# Swaps in a minibinder against a PemK/MazF family toxin

The target is a type II toxin-antitoxin system PemK/MazF family toxin from Cetobacterium sp.

Target sequence: MPMLKGEVWLAEFPFEEDPNQSKIRPVVILDNGNLEHLKVLSVKITSKFARDEYDVPLLYWQQAKLRFPSIARTSKFMYLPKSVFKYRLGDLHDDDMKLLETKFMEFIMNSNK

Starting binder sequence: DSELERELFSLALEIAQLMRIYIEAKRLSGNSEEARNLKKLIKKKLKRLRSLYKEYEKEKKEEEKQ

This is the structural model for those sequences.
């Protein structure tokens, strides 16, 4: 099936400090747009504590089939090749997804300040 | 999802992609005319996004009063 907005996957996500290395982690798809045919705009999901105002607590993490209470770290969005997406877990609850979309827009709006 | 919400998110996605293209252009060729033009386009679209976002917030607040 196509990889759609709101889907939660296990994917290889590169380390911030060394992009040549990666680990498997949950991500949520923001857009499988037509701007790049082989890449998907994704946001990192982590069970670590929120770090800034753009981290979105996932209230309904269990419905998304995540194992732990988690946040979506909006500041860590990335265009990932489809080949790094390994396993589909489920979908974000609509309320969590809407907040994530709002925080993404806010993060973009505050760029270059 | 309202039409305004879809427009906002679509514009934010476009801006994110333009920012990616701008960063790559700066990396490859420095502060070229093309990079400067991309930065100007991004700033213009950010102004539009902020304007639309204010309208969205206004609509959300009116809905909460119902």
């Amino acid at each position: 099936m196509p990889m759609l907005k709101g889907e939660v996957w296990l994917a290889e996500f590169p380390f911030e400090e060394d992009p040549n290395q990666s680990k498997i982690r949950p991500v949520v798809i923001l857009d499988n747009g037509n701007l790049e045919h082989l890449k998907v705009l994704s946001v990192k999901i982590t069970s670590k504590f929120a770090r800034d105002e753009y981290d979105v607590p996932l209230l309904y993490w269990q419905q998304a089939k995540l194992r732990f209470p988690s946040i979506a770290r909006t500041s860590k969005f990335m265009y990932l090749p489809k080949s790094v997406f390994k396993y589909r877990l489920g979908d974000l609850h609509d309320d969590d997804m809407k907040l994530l979309e709002t925080k993404f827009m806010e993060f973009i709006m505050n760029s270059n300040k | 999802d309202s039409e305004l919400e879809r427009e906002l998110f679509s514009l934010a996605l476009e801006i994110a992609q333009l920012m990616r293209i701008y960063i790559e252009a700066k990396r490859l060729s420095g502060n070229s005319e093309e990079a400067r033009n991309l930065k100007k386009l991004i700033k213009k679209k950010l102004k539009r996004l902020r304007s639309l976002y204010k309208e969205y917030e206004k609509e959300k607040k009116e809905e909460e009063k119902q």

Every structure and every effect on binding described here comes from computation, not experiment.

## I to W at position 15, I to S at position 42

Does this double mutant bind more tightly than the starting sequence? No, it is predicted to bind far less tightly.

The binder's I15 rests against target I108, while its I42 only grazes target N112. The mutant cannot be placed on the target with confidence, so its contacts offer no explanation, and neither swap can be singled out.

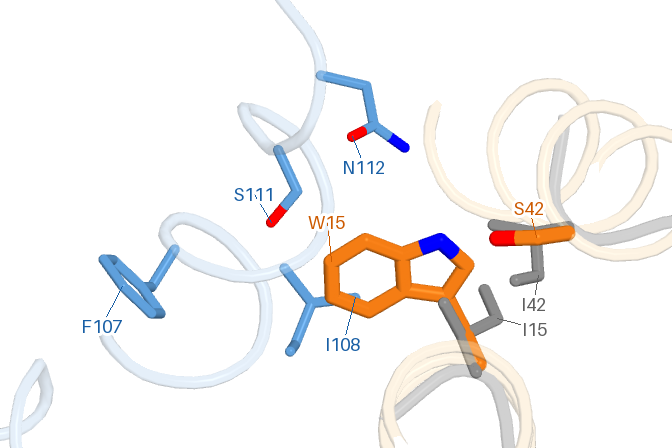
W15 and S42 overlaid on the earlier pose near target I108 and N112, with old side chains gray, new ones orange and target residues blue. In every panel, a dashed line is a polar contact in that particular model; the discussion ignores those that don't recur across predictions.

## L to H at position 13

Suppose histidine replaced the binder's L13: what would happen to binding? It would probably weaken.

Leucine touches target D31 and F104. Histidine keeps both, reaches L41, and hydrogen-bonds to D31 and, through backbone, to Y79. However, the binder's F9 and A12 lose target F104. The new bonds may not repay burying a polar ring in a partly greasy site.

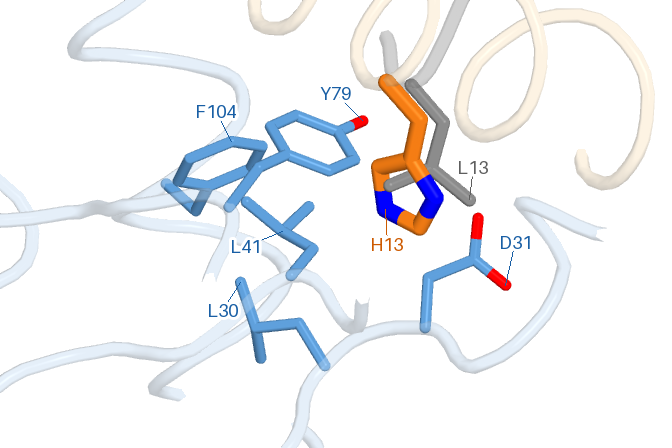
L to H at position 13, with target D31, L41, Y79 and F104.

## L to Y at position 46

Does tyrosine at position 46 strengthen or weaken the binder's grip? It weakens the predicted grip.

Leucine lies against target I108 and M109. Tyrosine adds N112 and a hydrogen bond to the I108 backbone, but the binder's M19 loses target I108 and S111, and its R50 loses a hydrogen bond to the target M109 backbone. The ring seems to disturb its neighbors.

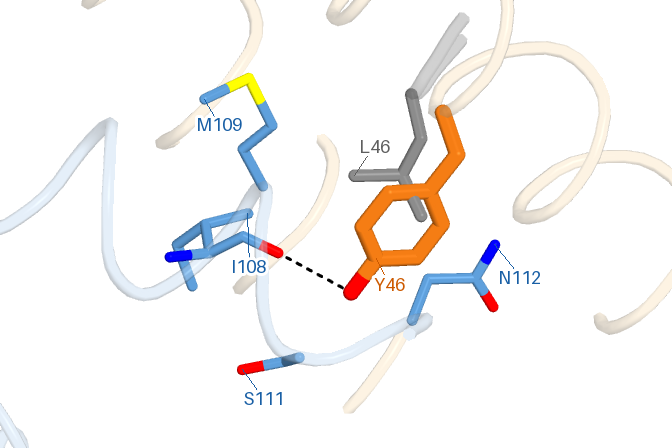
L to Y at position 46, with target I108, M109 and N112.

## Y to L at position 53

Would a mutant with leucine at 53 outcompete the parent sequence? No, it is expected to lose by a wide margin.

The binder's Y53 leans on target M109 and hydrogen-bonds to E106. Leucine retains only M109. The cost could come from the missing bond, the missing ring or both.

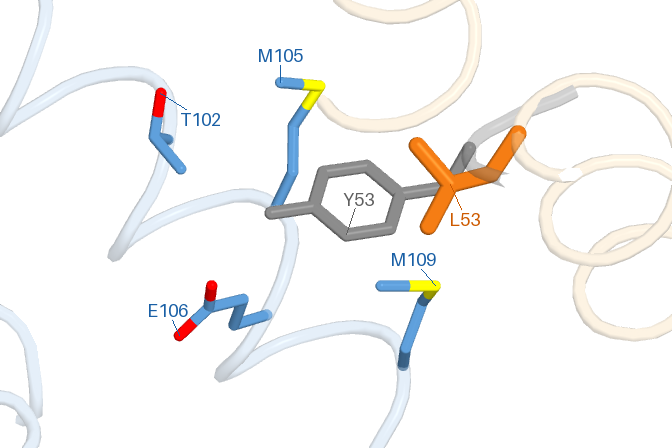
Y to L at position 53, with target E106 and M109.

## Q to Y at position 17

Is the mutant with tyrosine at 17 a stronger or weaker binder? Stronger, by prediction.

The binder's Q17 touches target L35 and makes a backbone hydrogen bond with Y79. Tyrosine gives up that bond but settles against L35, E36 and Y79, and its broad ring probably covers this patch better. The mutant becomes the parent sequence.

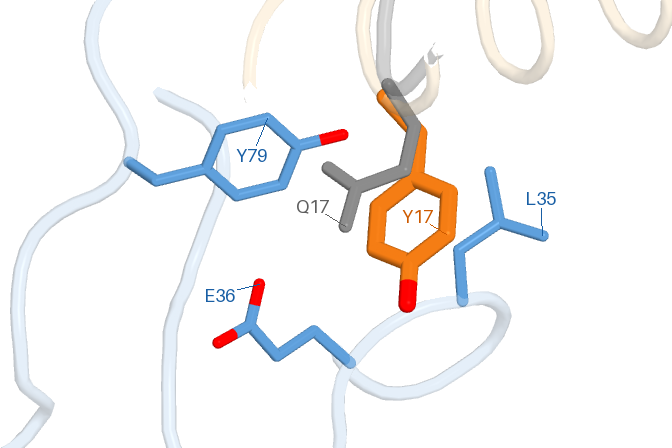
Q to Y at position 17, with target L35, E36 and Y79.

## A to T at position 12, L to I at position 13

Should this pair of swaps count as a gain of binding? Yes, the modelled binding improves.

The binder's T12 keeps alanine's contacts with target F104 and M105 and extends to I108. Its I13 stays by target D31 and trades F104 for L41, while its Y17 gains a hydrogen bond to target E36. The branched side chains may fit more snugly, though their contributions cannot be separated. Both are carried forward.

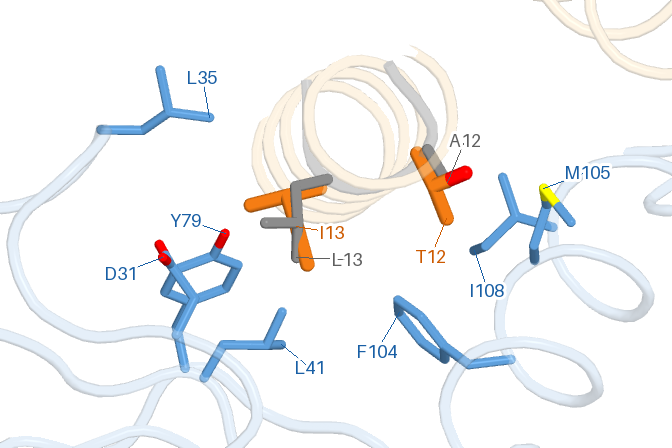
A to T at position 12 and L to I at position 13, with target D31, L41, F104, M105 and I108.

## L to F at position 8, K to F at position 39

With these two phenylalanines, does the binder hold on more tightly? No, less tightly in the prediction.

The binder's F8 adds target M109 to leucine's contact with M105. Its K39 only brushes target K113, and F39 finds no lasting partner. A salt bridge from binder E5 to target K98 disappears, as does binder L49's contact with target M105. Either swap could be responsible.

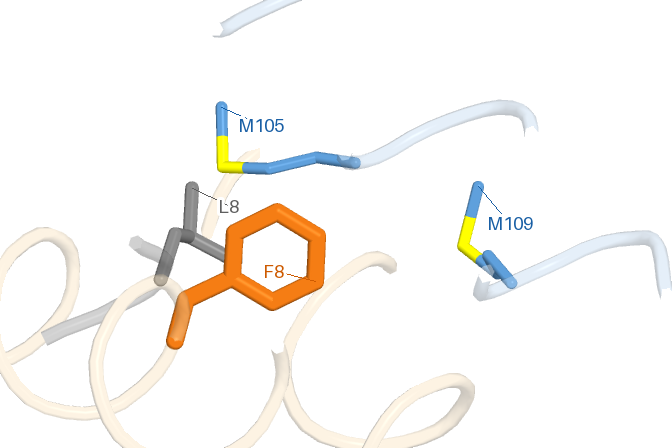
L to F at position 8, with target M105 and M109.

## L to Y at position 49

What would happen if the binder's L49 became tyrosine? Binding would probably weaken sharply.

Leucine meets target M105 and M109. Tyrosine adds I108 and a hydrogen bond to the M105 backbone, so the contacts alone do not explain the drop. A rigid, polar-tipped ring may be awkward to bury here.

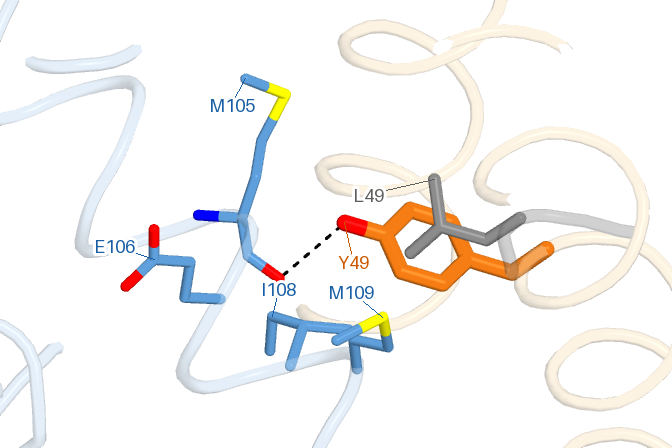
L to Y at position 49, with target M105, I108 and M109.

## Y to F at position 53

Does phenylalanine at 53 weaken or strengthen the grip? Neither: the computed grip is essentially unchanged, and the parent sequence stays.

Phenylalanine lies against target M105 and M109 as tyrosine does, but cannot hydrogen-bond to E106. Since leucine here brings a large predicted loss, the aromatic ring appears to matter more than the hydroxyl.

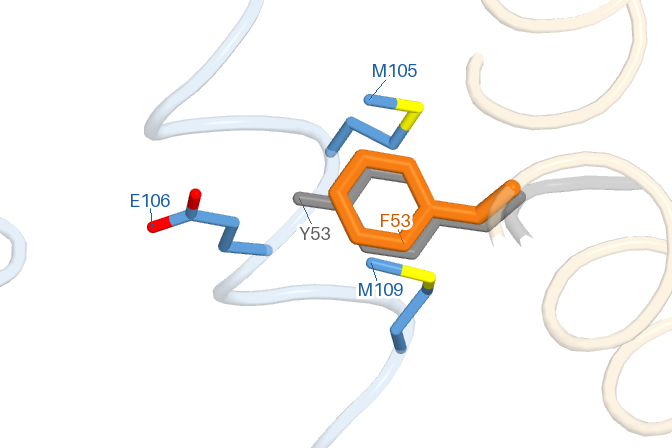
Y to F at position 53, with target M105, E106 and M109.

## L to F at position 46, L to A at position 49

Would this double mutant outcompete the parent sequence? No, it is predicted to fall far behind.

The binder's F46 adds target N112 to I108 and M109, while its A49 keeps target M109 but lets go of M105. Binder M19 loses target I108, as it does with tyrosine at 46. Crowding at 46 and a gap at 49 are both plausible causes.

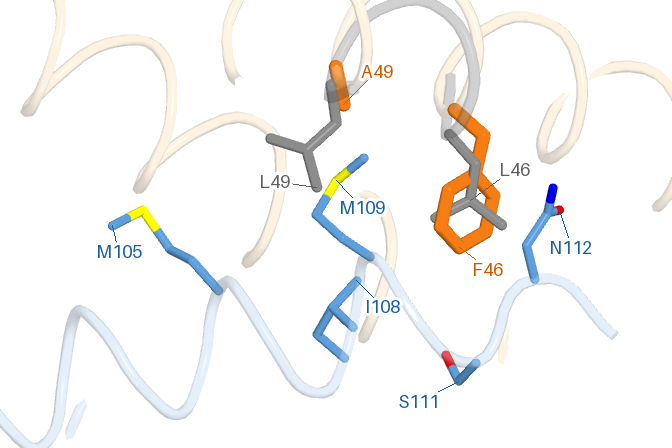
L to F at position 46 and L to A at position 49, with target M105, I108, M109 and N112.

## F to M at position 9

Does methionine at 9 make a stronger or weaker binder? A stronger one, according to the calculation.

In the parent sequence, binder F9 touches target K5 and E101; methionine keeps only E101. Binder L49 also loses target M105, and binder Y53 its bond to target E106. These losses do not account for the gain, though a flexible chain may sit more easily here than a ring. M9 joins the parent sequence.

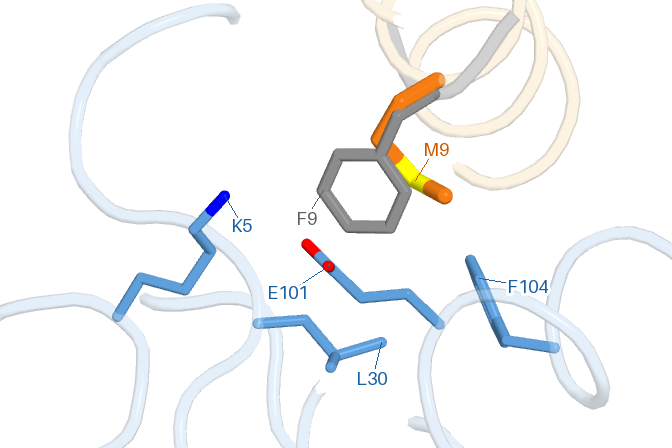
F to M at position 9, with target K5 and E101.

## E to H at position 14

Is histidine at 14 a gain-of-binding swap? No, its predicted effect is neutral, and it is not kept.

The binder's E14 rests against target L35, which histidine hardly reaches. That contact, and the negative charge, seem to contribute little.

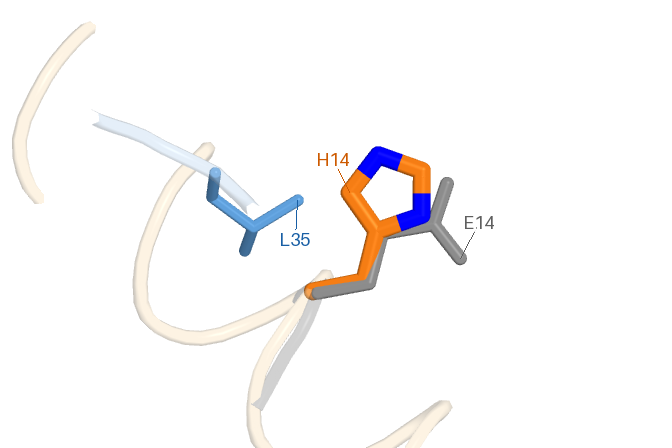
E to H at position 14, with target L35.

## L to I at position 49

Does the mutant with isoleucine at 49 bind more tightly? No, it is expected to bind about as tightly, so leucine stays.

Both side chains touch target M109. Binder R20 loses target Y79 and binder R50 lies less closely against target M109, at no evident cost. A greasy side chain of equal size apparently does the same job.

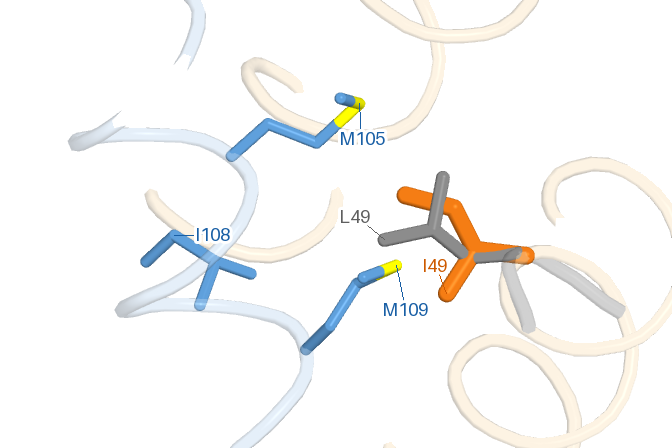
L to I at position 49, with target M105, I108 and M109.

## A to I at position 16, L to S at position 46

Suppose both swaps entered the binder: how would binding respond? It would likely become much weaker.

The binder's I16 adds target I108 to alanine's F77 and F104. Its S46 abandons target I108 and M109 and only skims N112. Binder Y17 also loses target Y79 and its bond to E36. Serine probably leaves a hydrophobic patch uncovered, and isoleucine may push the helix outward, but neither is tested alone.

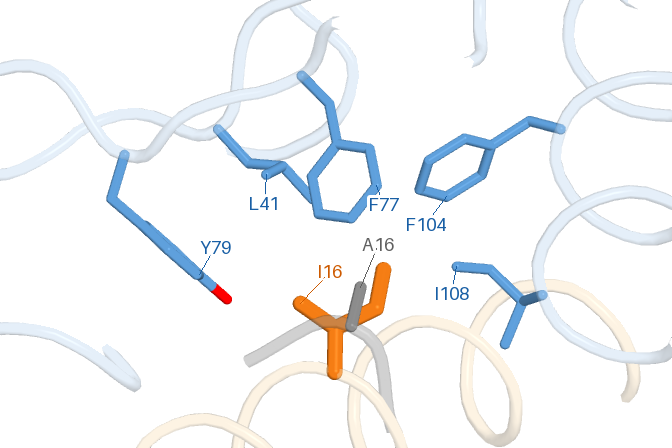
A to I at position 16, with target F77, F104 and I108.

## L to F at position 46

On its own, does phenylalanine at 46 tighten or loosen the grip? It greatly loosens the modelled grip.

The ring again adds target N112 to leucine's I108 and M109, and binder M19 again loses target I108. Every aromatic swap here shows that pattern, which suggests too little room for a ring. This swap could also account for the earlier loss alongside A49.

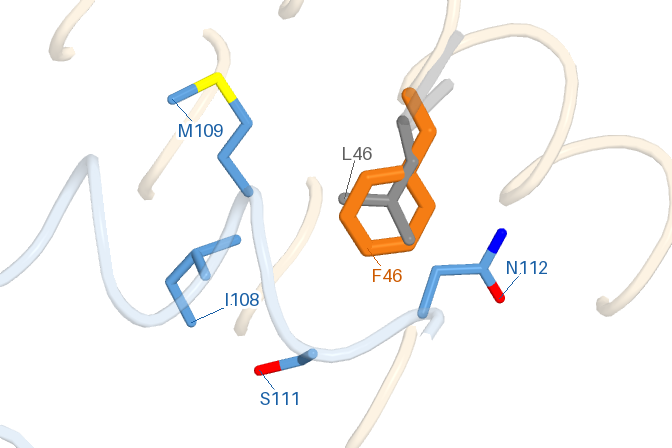
L to F at position 46, with target I108, M109 and N112.

## L to P at position 8, L to M at position 49

Would this mutant win the target from the parent sequence? No, it is predicted to lose heavily.

The binder's L8 sits against target M105, which proline scarcely contacts. Its M49 keeps target M109 and adds M105. Proline lacks the backbone NH that a helix needs, making it a likely suspect, but this pair alone cannot settle the cause.

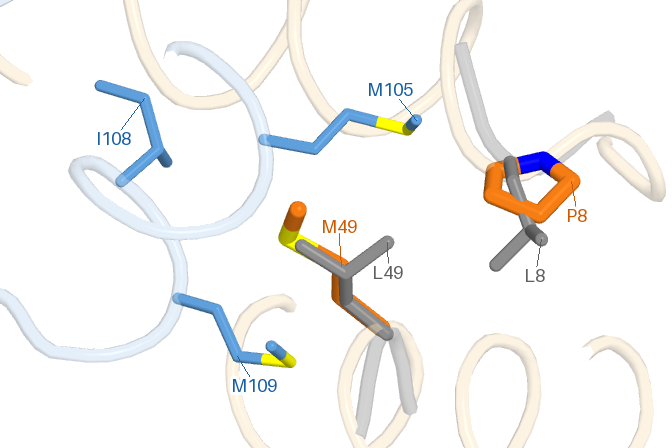
L to P at position 8 and L to M at position 49, with target M105 and M109.

## L to M at position 49

Is the binder stronger or weaker with this methionine alone? Neither: it is computed to be on par, and the swap is not kept.

Methionine adds target M105 and I108 to leucine's M109, while binder Y53 loses target M105. Tyrosine at 49 reaches the same residues, so side-chain shape seems to matter more than reach. The result also points to proline as the cause of the preceding loss.

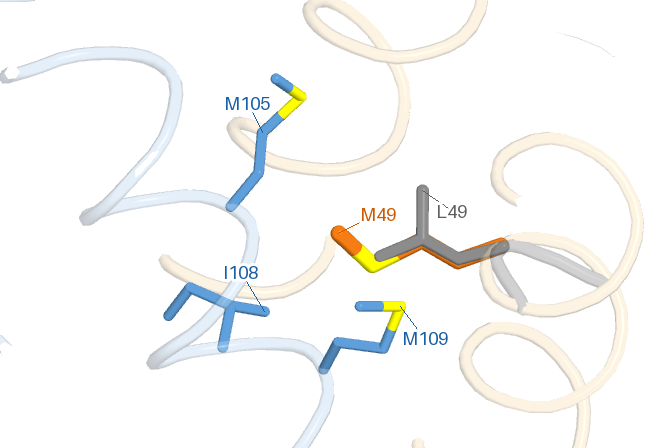
L to M at position 49, with target M105, I108 and M109.

## E to R at position 14

Should arginine at 14 count as a gain of binding? No, predicted binding is about the same, and glutamate stays.

Arginine touches target L35 just as glutamate does. With both histidine and a reversed charge tolerated, this position appears to have little say in binding.

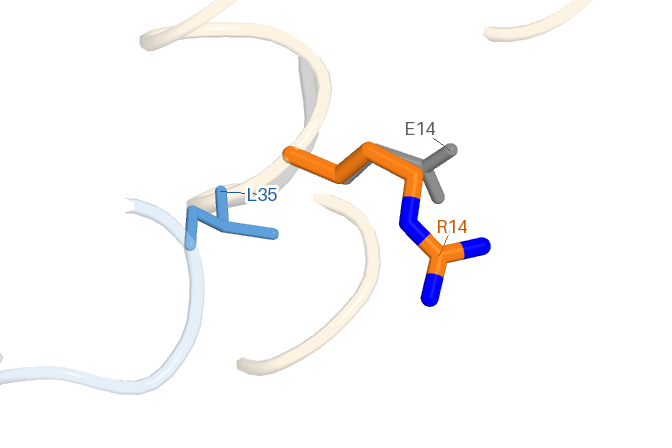
E to R at position 14, with target L35.

## What does this target want from a binder?

The best design carries F to M at position 9, A to T at position 12, L to I at position 13 and Q to Y at position 17. It has a confidently modelled interface and is predicted to bind far better than the start.

Final binder sequence: DSELERELMSLTIEIAYLMRIYIEAKRLSGNSEEARNLKKLIKKKLKRLRSLYKEYEKEKKEEEKQ

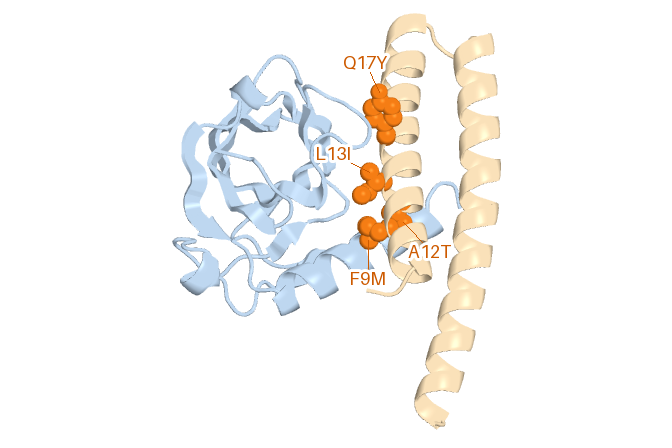
The final complex, with the target pale blue, the binder pale orange and side chains that differ from the start as orange spheres.

The predictions favor close-fitting, mostly nonpolar cover for the target helix bearing F104, M105, I108 and M109. The binder's first helix supplies L8, T12, I15, A16 and M19 to that surface, and methionine suits position 9 beside target E101. The same binder helix reaches target D31 and L41 with I13, favored together with T12, and target L35, E36 and Y79 with a tyrosine at 17. Binder R20 lies along target F77 to Y79, and position 14 is tolerant.

On the binder's second helix, the predictions favor leucine at 46, a medium nonpolar chain (L, I or M) at 49 and an aromatic ring (Y or F) at 53, all gathered with R50 around target M109. They argue against rings at 46, tyrosine at 49, leucine at 53, histidine at 13 and, by inference, proline at 8. An added hydrogen bond does not appear to make up for a poor fit.